User: What chemical problem does this site on small ribosomal subunit protein uS9 pose for an antibody Fv?

Target: MAISYQLKSPAFRGLGRRKSSVARVILLKGSGKFTINKREAKEYLKSDIYIKDALQPFDLTQTNNTFDIRVTVRGGGLAGQAGAIRLGIARALLEISADYRSVLKEAKMLTRNTKVKERKKPGLRKARKARQFSKR

Starting heavy and light chains: VH: EVQLVESGGGVVQPGRSLRLSCAASEFSSSYSYLHWVRQAPGKGLEWVALIHQKYGLKYYADSVKGRFTISRDNSKNTLYLQMNSLRAEDTAVYYCARMRMGFYGLGKASDVWGQGTTVTVSS VL: EIVMTQSPAFMSATPGDKVNISCKASQDIINRLNWYQQKPGEAAIFIIQEANKLAPGISPRFSGSGYGTDFTLTINNIESEDAAYYFCLQRTPKSWTFGGGTKVEIK

The predicted pose of the binder on its target:
Amino acid sequence: MAISYQLKSPAFRGLGRRKSSVARVILLKGSGKFTINKREAKEYLKSDIYIKDALQPFDLTQTNNTFDIRVTVRGGGLAGQAGAIRLGIARALLEISADYRSVLKEAKMLTRNTKVKERKKPGLRKARKARQFSKR
Amino acid sequence: EVQLVESGGGVVQPGRSLRLSCAASEFSSSYSYLHWVRQAPGKGLEWVALIHQKYGLKYYADSVKGRFTISRDNSKNTLYLQMNSLRAEDTAVYYCARMRMGFYGLGKASDVWGQGTTVTVSS
Amino acid sequence: EIVMTQSPAFMSATPGDKVNISCKASQDIINRLNWYQQKPGEAAIFIIQEANKLAPGISPRFSGSGYGTDFTLTINNIESEDAAYYFCLQRTPKSWTFGGGTKVEIK
Repeated sequence: MAISYQLKSPAFRGLGRRKSSVARVILLKGSGKFTINKREAKEYLKSDIYIKDALQPFDLTQTNNTFDIRVTVRGGGLAGQAGAIRLGIARALLEISADYRSVLKEAKMLTRNTKVKERKKPGLRKARKARQFSKR
Repeated sequence: EVQLVESGGGVVQPGRSLRLSCAASEFSSSYSYLHWVRQAPGKGLEWVALIHQKYGLKYYADSVKGRFTISRDNSKNTLYLQMNSLRAEDTAVYYCARMRMGFYGLGKASDVWGQGTTVTVSS
Repeated sequence: EIVMTQSPAFMSATPGDKVNISCKASQDIINRLNWYQQKPGEAAIFIIQEANKLAPGISPRFSGSGYGTDFTLTINNIESEDAAYYFCLQRTPKSWTFGGGTKVEIK
């Protein structure tokens, strides 16, 4: 009986955290298949809002449909998991080119905002939002 | 689909300024780029500038960096191109456009252009 | 800056022909390439995104191929209405570049 081997494409990996969610992301050369915990991503996340949130790094790097995405995620709710996946994807993309790093940095896709800081906040109030940038 | 109409073109002297506007029938999408393309008489297409609709990140062709500014007003569905320190080589028809990336079942790819507005820079 | 070299600059074709237009990038752009059709005096029309994805409403006589640096637009069974300029556009995240264009005439 012949044993068949599948040659694995180069893979890029990233770990993302958001609140109590942790995501391990693997990007493989492919056509945009997206699986989370061995389920199709739309089935897992339920909502296009969460899928759009998670996939933002690909929009910014213009690498739409270039990679298959495999995710193992644990903890938290679906919103936190989508954010953890987003950070994991952004970190996996970091290994590829300087163009990706700079765009992702400018869009603040590489920071894990663990939360509120002391100075004030421009948290998210009605008219203002968002900002932030946290450090490490 | 979205419709785009440019305005604000005209004849101006070198060194002067002009602001182009692009009215859109709708603007919202997290997977879209608004951009300007120009075409000098008898020449090919030249990309000028883009703005990422969601993040507001702006990028420019080297030929216009420091002189042109792209911006938008989402409440008015309007894209702008402020052109300062105009030169003869800026003479062209200017098209505004909205590019949308098709992505994982979240919409169809498109790049919709307006009809163009003419800018002539001459003494 | 990424340079896009299109060839040929001009071609003449007979109705029914299969036509290929080449676009070559000075750097690897993966699949980040669009194709456009422009008739004189008009705005360009988007025909292909991501090298090979046909735009909605565009005839399936058009197809695209390529990855990395070498890309081709193919027009099968060319018709008189296909006479136009054709441009490729590369899309890296911070800078986009058009090719020089290919004028296609139909005899």

Model: The site mixes charged helices, an amide-rich loop and hydrophobic patches, so a binder must cover nonpolar surface while finding partners for the polar groups it takes out of water. All structures and outcomes here are computed, with no measured affinities behind them. Numbering is sequential along each chain.

In the starting design, which is the current lead, heavy CDR-H1 and CDR-H2 face target Lys52, Gln56, Asp59 and Glu106. Heavy CDR-H3 and the light chain converge around target Gln62 to Asn65.

User: In what direction, if any, would heavy p.Ser30Asn/p.Leu106Met move binding?

Model: Predicted binding stays put, and so does the current lead. Heavy Ser30 in CDR-H1 only grazes target Asp59, and Asn finds no lasting partner. In CDR-H3, heavy Leu106 rests against target Asp48, Ile51 and Lys52, while flexible Met keeps only Asp48. The lost contacts may matter little.

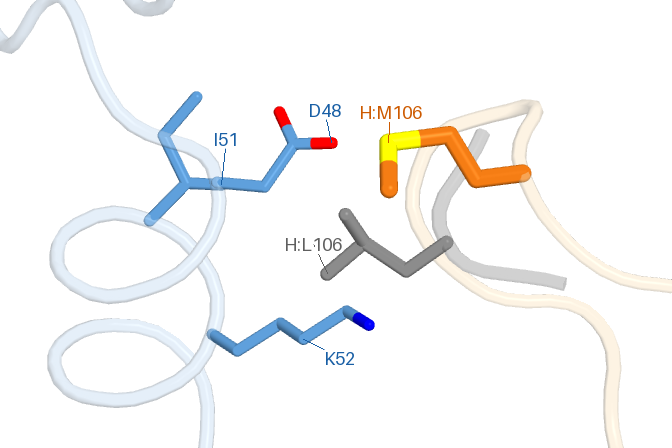
Heavy p.Leu106Met beside target Asp48, Ile51 and Lys52, with the old side chain gray, the new one orange and target residues blue. Here and below, any dashes link polar atoms that lie close in one sampled model; the text goes by what most predictions agree on, which may be fewer bonds.

User: Rate heavy p.Ser30Asp/p.Gly102Ser: helps, hurts, or neutral?

Model: It is predicted to help, and becomes the current lead. Heavy Asp30 has no stable contact here. Heavy Gly102 in CDR-H3 merely brushes target Asn64 and Asn65, whereas Ser hydrogen-bonds to both through its backbone. Serine may steady the loop by restricting its motion, though neither mutation is tested alone.

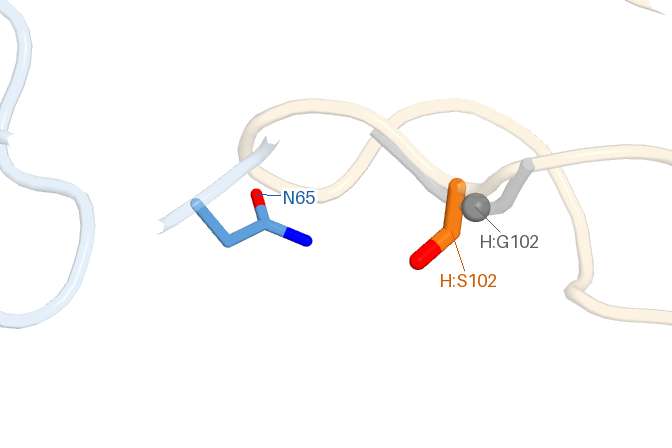
Heavy p.Gly102Ser near target Asn65, with the old binder laid onto the new pose.

User: Rate heavy p.Ser28Asp/p.His52Leu as a modification to binding.

Model: Neutral, most likely, by the prediction, so neither is kept. Heavy position 28 in CDR-H1 stays off the target. Heavy His52 in CDR-H2 hydrogen-bonds to target Asp59 and touches Leu60; Leu cannot make that bond and only skims Leu60. The contacts don't explain why this costs so little.

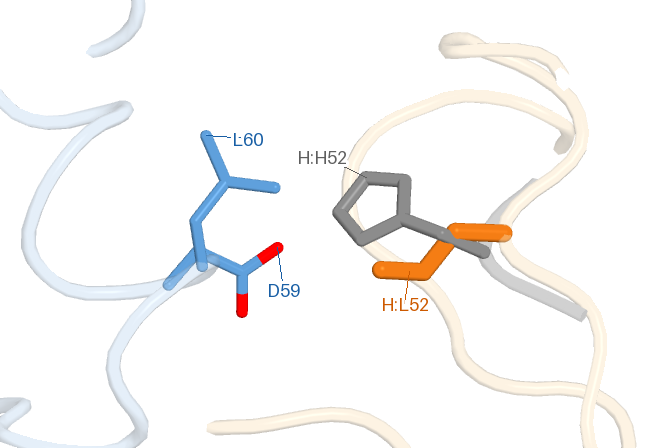
Heavy p.His52Leu beside target Asp59 and Leu60.

User: Would you expect heavy p.Tyr31Leu/light p.Ile30Ser to loosen the hold on the target?

Model: Yes, the modelled hold loosens, and the current lead stands. Heavy Tyr31 in CDR-H1 lies against target Lys52, Gln56 and Asp59 and hydrogen-bonds to the Lys52 backbone. Leu reaches only Asp59. In CDR-L1, light Ser30 loses the contact Ile makes with target Thr66. Both smaller side chains cover less surface, so either could be responsible.

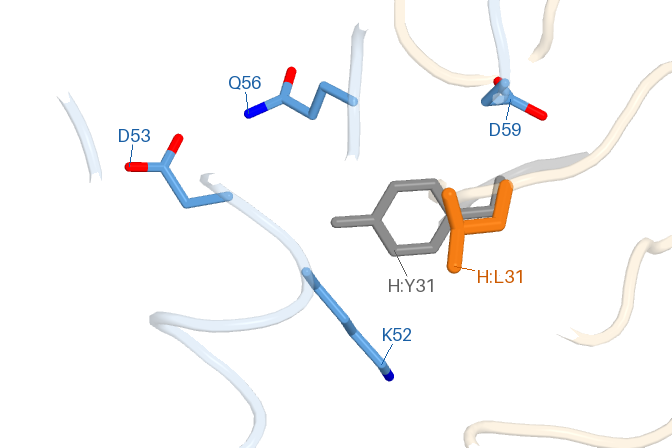
Heavy p.Tyr31Leu with target Lys52, Asp53, Gln56 and Asp59.

User: Does heavy p.Tyr31Phe/light p.Ile30Leu reduce affinity?

Model: No, it raises predicted affinity, and this mutant becomes the current lead. Heavy Phe31 gives up the hydrogen bond and target Gln56 but keeps a ring against Lys52 and Asp59. Light Leu30 still meets target Thr66. The hydroxyl therefore looks dispensable, although the contacts don't account for the gain.

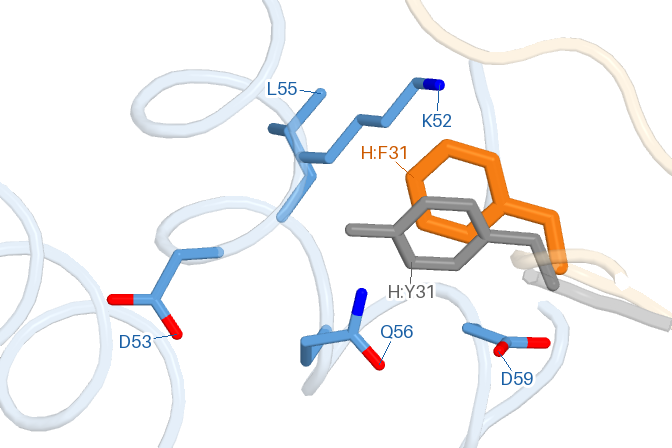
Heavy p.Tyr31Phe with target Lys52, Asp53, Leu55, Gln56 and Asp59.

User: Which way, if any, would heavy p.Phe31Met/p.Ser32Asp move binding?

Model: Downward in the prediction, so both are dropped. Heavy Met31 touches the same target residues as Phe, and neighbouring heavy position 32 makes no lasting contact either way. Elsewhere, heavy Met101 and light Glu50 lose packing against target Asn64. A flexible chain may replace a flat ring poorly, or the added charge may disturb CDR-H1.

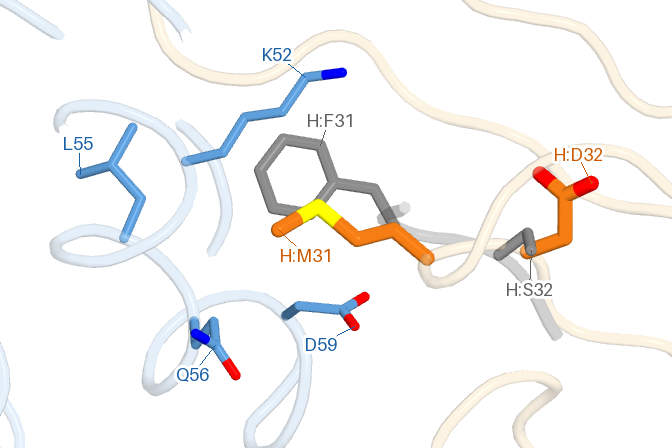
Heavy p.Phe31Met/p.Ser32Asp near target Lys52, Leu55, Gln56 and Asp59.

User: Does heavy p.Tyr59Ser/p.Tyr104Phe help, hurt, or do neither?

Model: It is predicted to hurt, leaving the current lead in place. Heavy Tyr59 in CDR-H2 hydrogen-bonds to target Glu106, which short Ser fails to reach. Heavy Tyr104 in CDR-H3 nestles among target Leu55, Phe58 and Ile69. Phe preserves that hydrophobic seat but loses target Lys33, Phe34 and a hydrogen bond to the Phe67 backbone. Either loss could matter.

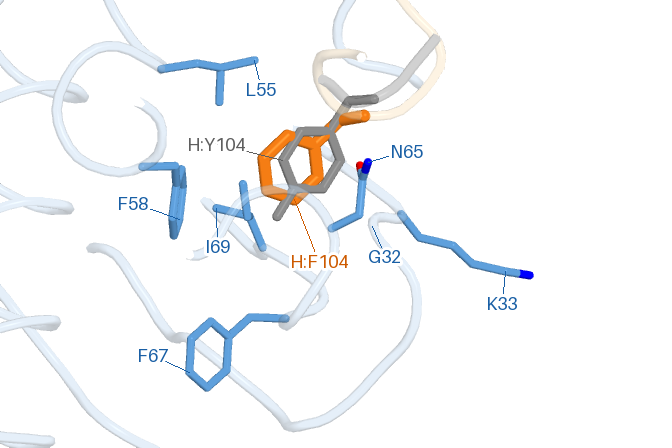
Heavy p.Tyr104Phe among target Gly32, Lys33, Leu55, Phe58, Asn65, Phe67 and Ile69.

User: How would you rate heavy p.Tyr59Leu/p.Leu106Phe as a modification?

Model: Harmful, most likely, on the computed result; it is set aside. Heavy Phe106 meets target Asp48 and Ile51 just as Leu does. Heavy Leu59 has no donor for target Glu106, and light Lys94 loses target Ser102 and Val103. Suspicion falls on removing the tyrosine, though the bulkier Phe could contribute.

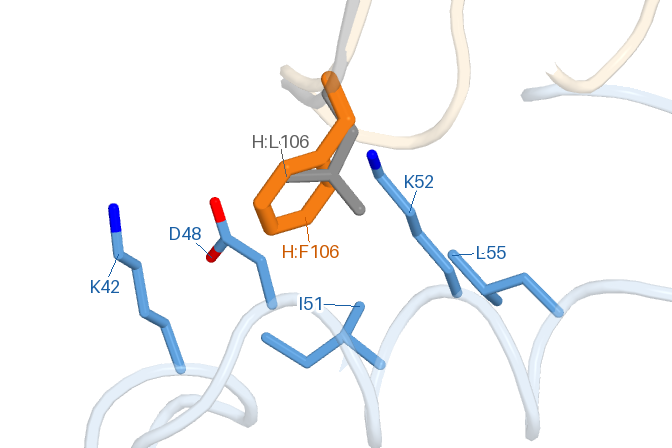
Heavy p.Leu106Phe with target Lys42, Asp48, Ile51, Lys52 and Leu55.

User: Would you expect heavy p.Asp30Ala/p.Tyr59Ser to loosen the hold?

Model: Yes, the predicted hold loosens, and the current lead remains. There, heavy Asp30 touches target Lys52, a natural partner for an acid; Ala loses it. Heavy Ser59 again misses target Glu106. Each mutant lacking heavy Tyr59 has fared worse, which suggests that its long reach and hydroxyl matter.

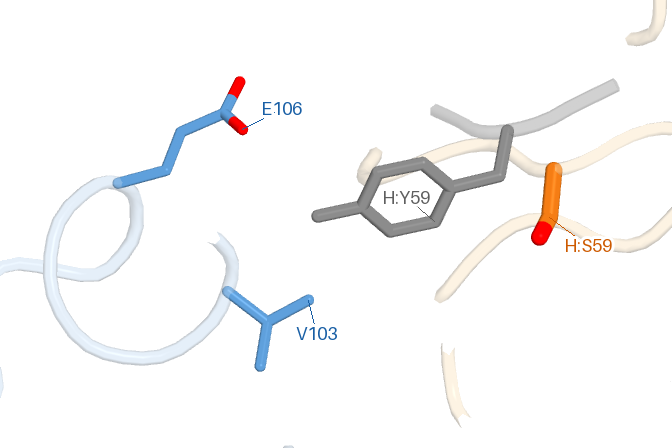
Heavy p.Tyr59Ser near target Val103 and Glu106.

User: Does heavy p.Tyr33Met/p.Tyr55Lys reduce affinity?

Model: Yes, computed affinity falls, so neither carries forward. In CDR-H1, heavy Met33 keeps Tyr's contact with target Gln62 but not its hydrogen bond to the Asp59 backbone. Heavy Tyr55 in CDR-H2 hydrogen-bonds to target Gln56 and covers Leu60, Ala107 and Met109. Lys makes only glancing contact, plausibly because a charged, flexible chain suits that nonpolar patch badly. Heavy His52 also loses target Asp59.

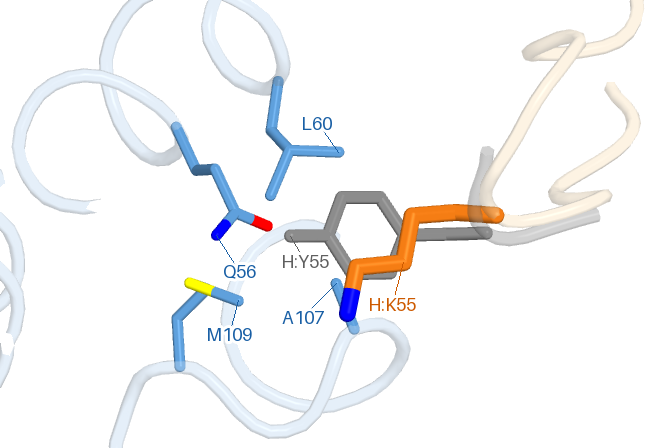
Heavy p.Tyr55Lys with target Gln56, Leu60, Ala107 and Met109.

User: In what direction would light p.Arg32Lys/p.Lys53Leu move binding, if at all?

Model: No direction; predicted binding and the current lead stay put. Light Arg32 in CDR-L1 leans on target Gln62, while Lys adds hydrogen bonds to Thr66 and the backbones of Gln62 and Asn64. Light position 53 in CDR-L2 only grazes target Asn65 either way. Light Glu50 loses its bond to that Asn65, perhaps offsetting the gains.

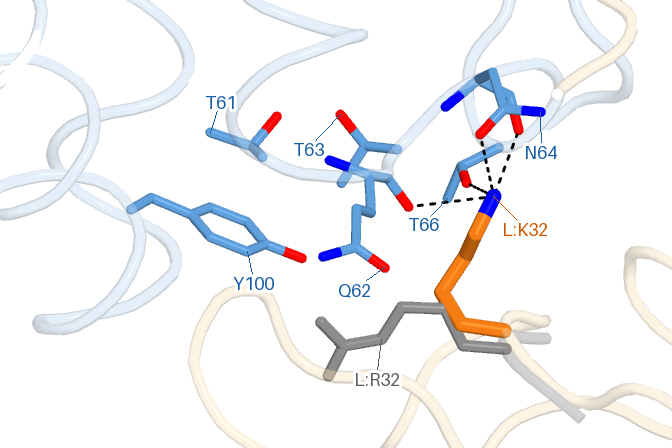
Light p.Arg32Lys with target Thr61, Gln62, Thr63, Asn64, Thr66 and Tyr100.

User: Rate heavy p.Met101Thr/light p.Leu30Val: helps, hurts, or neutral?

Model: Neutral in the prediction, and it is not adopted. Heavy Met101 in CDR-H3 lies against target Gln62 and Asn64; Thr exchanges that packing for a hydrogen bond to Asn64. Shorter light Val30 scarcely reaches target Thr66. The polar gain may balance the lost packing.

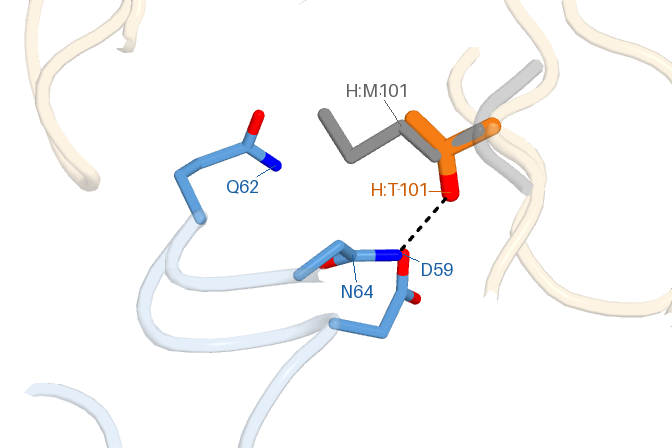
Heavy p.Met101Thr near target Asp59, Gln62 and Asn64.

User: Rate heavy p.Phe31Tyr/light p.Arg32Gln as a modification to binding.

Model: Most likely neutral, as modelled, so the current lead holds. Light Gln32 replaces Arg's packing with hydrogen bonds to target Tyr100 and the backbones of Thr61 and Gln62. Heavy Tyr31 keeps target Asp59 but loses Lys52, without regaining its earlier hydrogen bond. The effects might cancel.

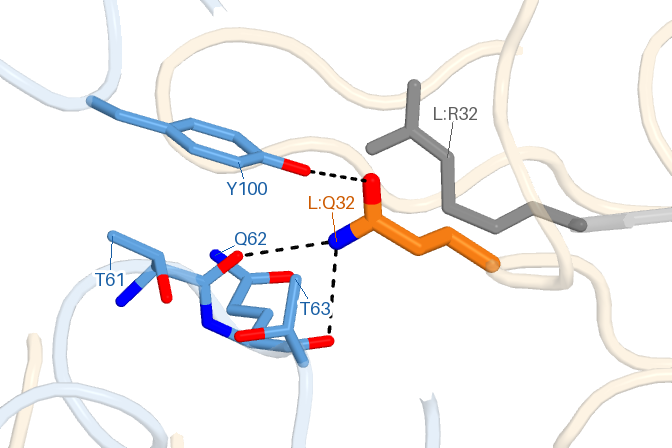
Light p.Arg32Gln with target Thr61, Gln62, Thr63 and Tyr100.

User: Would you expect heavy p.Tyr104Gly/light p.Leu30Phe to loosen the hold?

Model: No, the predicted hold is about unchanged, and so the current lead stays. Heavy Gly104 gives up Tyr's hydrophobic seat and hydrogen bonds, only skimming target Ile51 and Leu55. Light Phe30, however, extends beyond target Thr66 to Phe67 and Ile96. That new nonpolar contact may compensate, or heavy Tyr104 may contribute less than its contacts suggest.

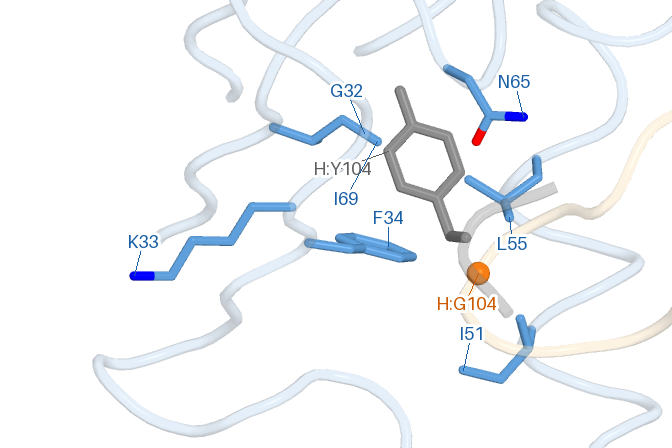
Heavy p.Tyr104Gly with target Gly32, Lys33, Phe34, Ile51, Leu55, Asn65 and Ile69.

User: Does light p.Arg32Gln/p.Gln49Ser reduce affinity?

Model: No, it raises predicted affinity and becomes the current lead. Light Gln32 again bonds to target Tyr100 and the Thr61 and Gln62 backbones, as suits an amide that both donates and accepts. In the light framework, Ser49 drops Gln's faint contact with target Asn64, and light Arg91 gains a hydrogen bond there. The earlier Gln32 mutant, which is neutral, differs at both heavy 31 and light 49, so the credit cannot be separated.

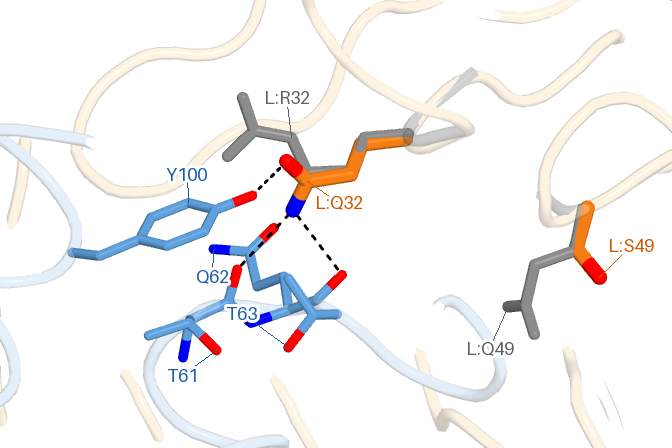
Light p.Arg32Gln/p.Gln49Ser with target Thr61, Gln62, Thr63 and Tyr100, the old binder laid onto the new pose.

User: Which design comes out best overall?

Model: That mutant, which is predicted to bind far better than the start and has a confidently modelled interface. It carries heavy p.Ser30Asp/p.Tyr31Phe/p.Gly102Ser and light p.Ile30Leu/p.Arg32Gln/p.Gln49Ser.

Its sequences: VH: EVQLVESGGGVVQPGRSLRLSCAASEFSSDFSYLHWVRQAPGKGLEWVALIHQKYGLKYYADSVKGRFTISRDNSKNTLYLQMNSLRAEDTAVYYCARMRMSFYGLGKASDVWGQGTTVTVSS VL: EIVMTQSPAFMSATPGDKVNISCKASQDILNQLNWYQQKPGEAAIFIISEANKLAPGISPRFSGSGYGTDFTLTINNIESEDAAYYFCLQRTPKSWTFGGGTKVEIK

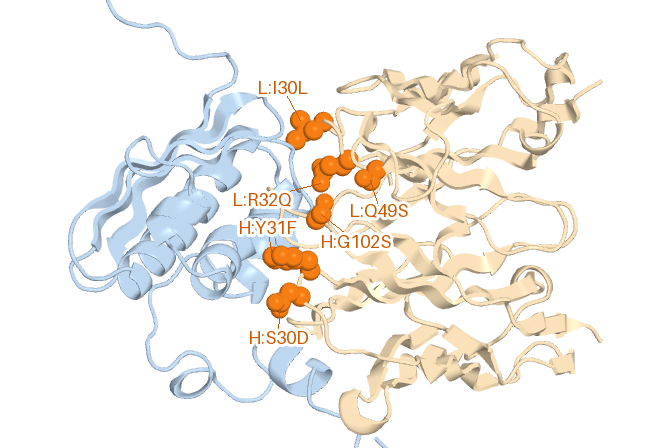
The whole final complex, target pale blue and binder pale orange, with side chains that differ from the start as orange spheres.

User: So what does this target want from a binder?

Model: Along the helices, the predictions favor aromatic residues: Phe at heavy 31 against target Lys52 and Asp59, with Tyr at heavy 33 for the Asp59 backbone, at heavy 55 for Gln56 and the Leu60 patch, and at heavy 59 for Glu106. Heavy Asp30 adds a salt bridge to target Lys52.

At the target's Thr61 to Asn65 stretch, they favor hydrogen-bond partners, notably light Gln32 and the backbone of heavy Ser102. Light 30 appears to suit a hydrophobic side chain near target Thr66. Heavy Tyr104 fills a hydrophobic patch, though its removal is tolerated alongside light Phe30.

Since mutations come in pairs, these preferences are inferences. The predictions most consistently disfavor replacing heavy Tyr59, and also caution against Leu or Met at heavy 31, Ser at light 30, and trading heavy Tyr33 and Tyr55 for Met and Lys.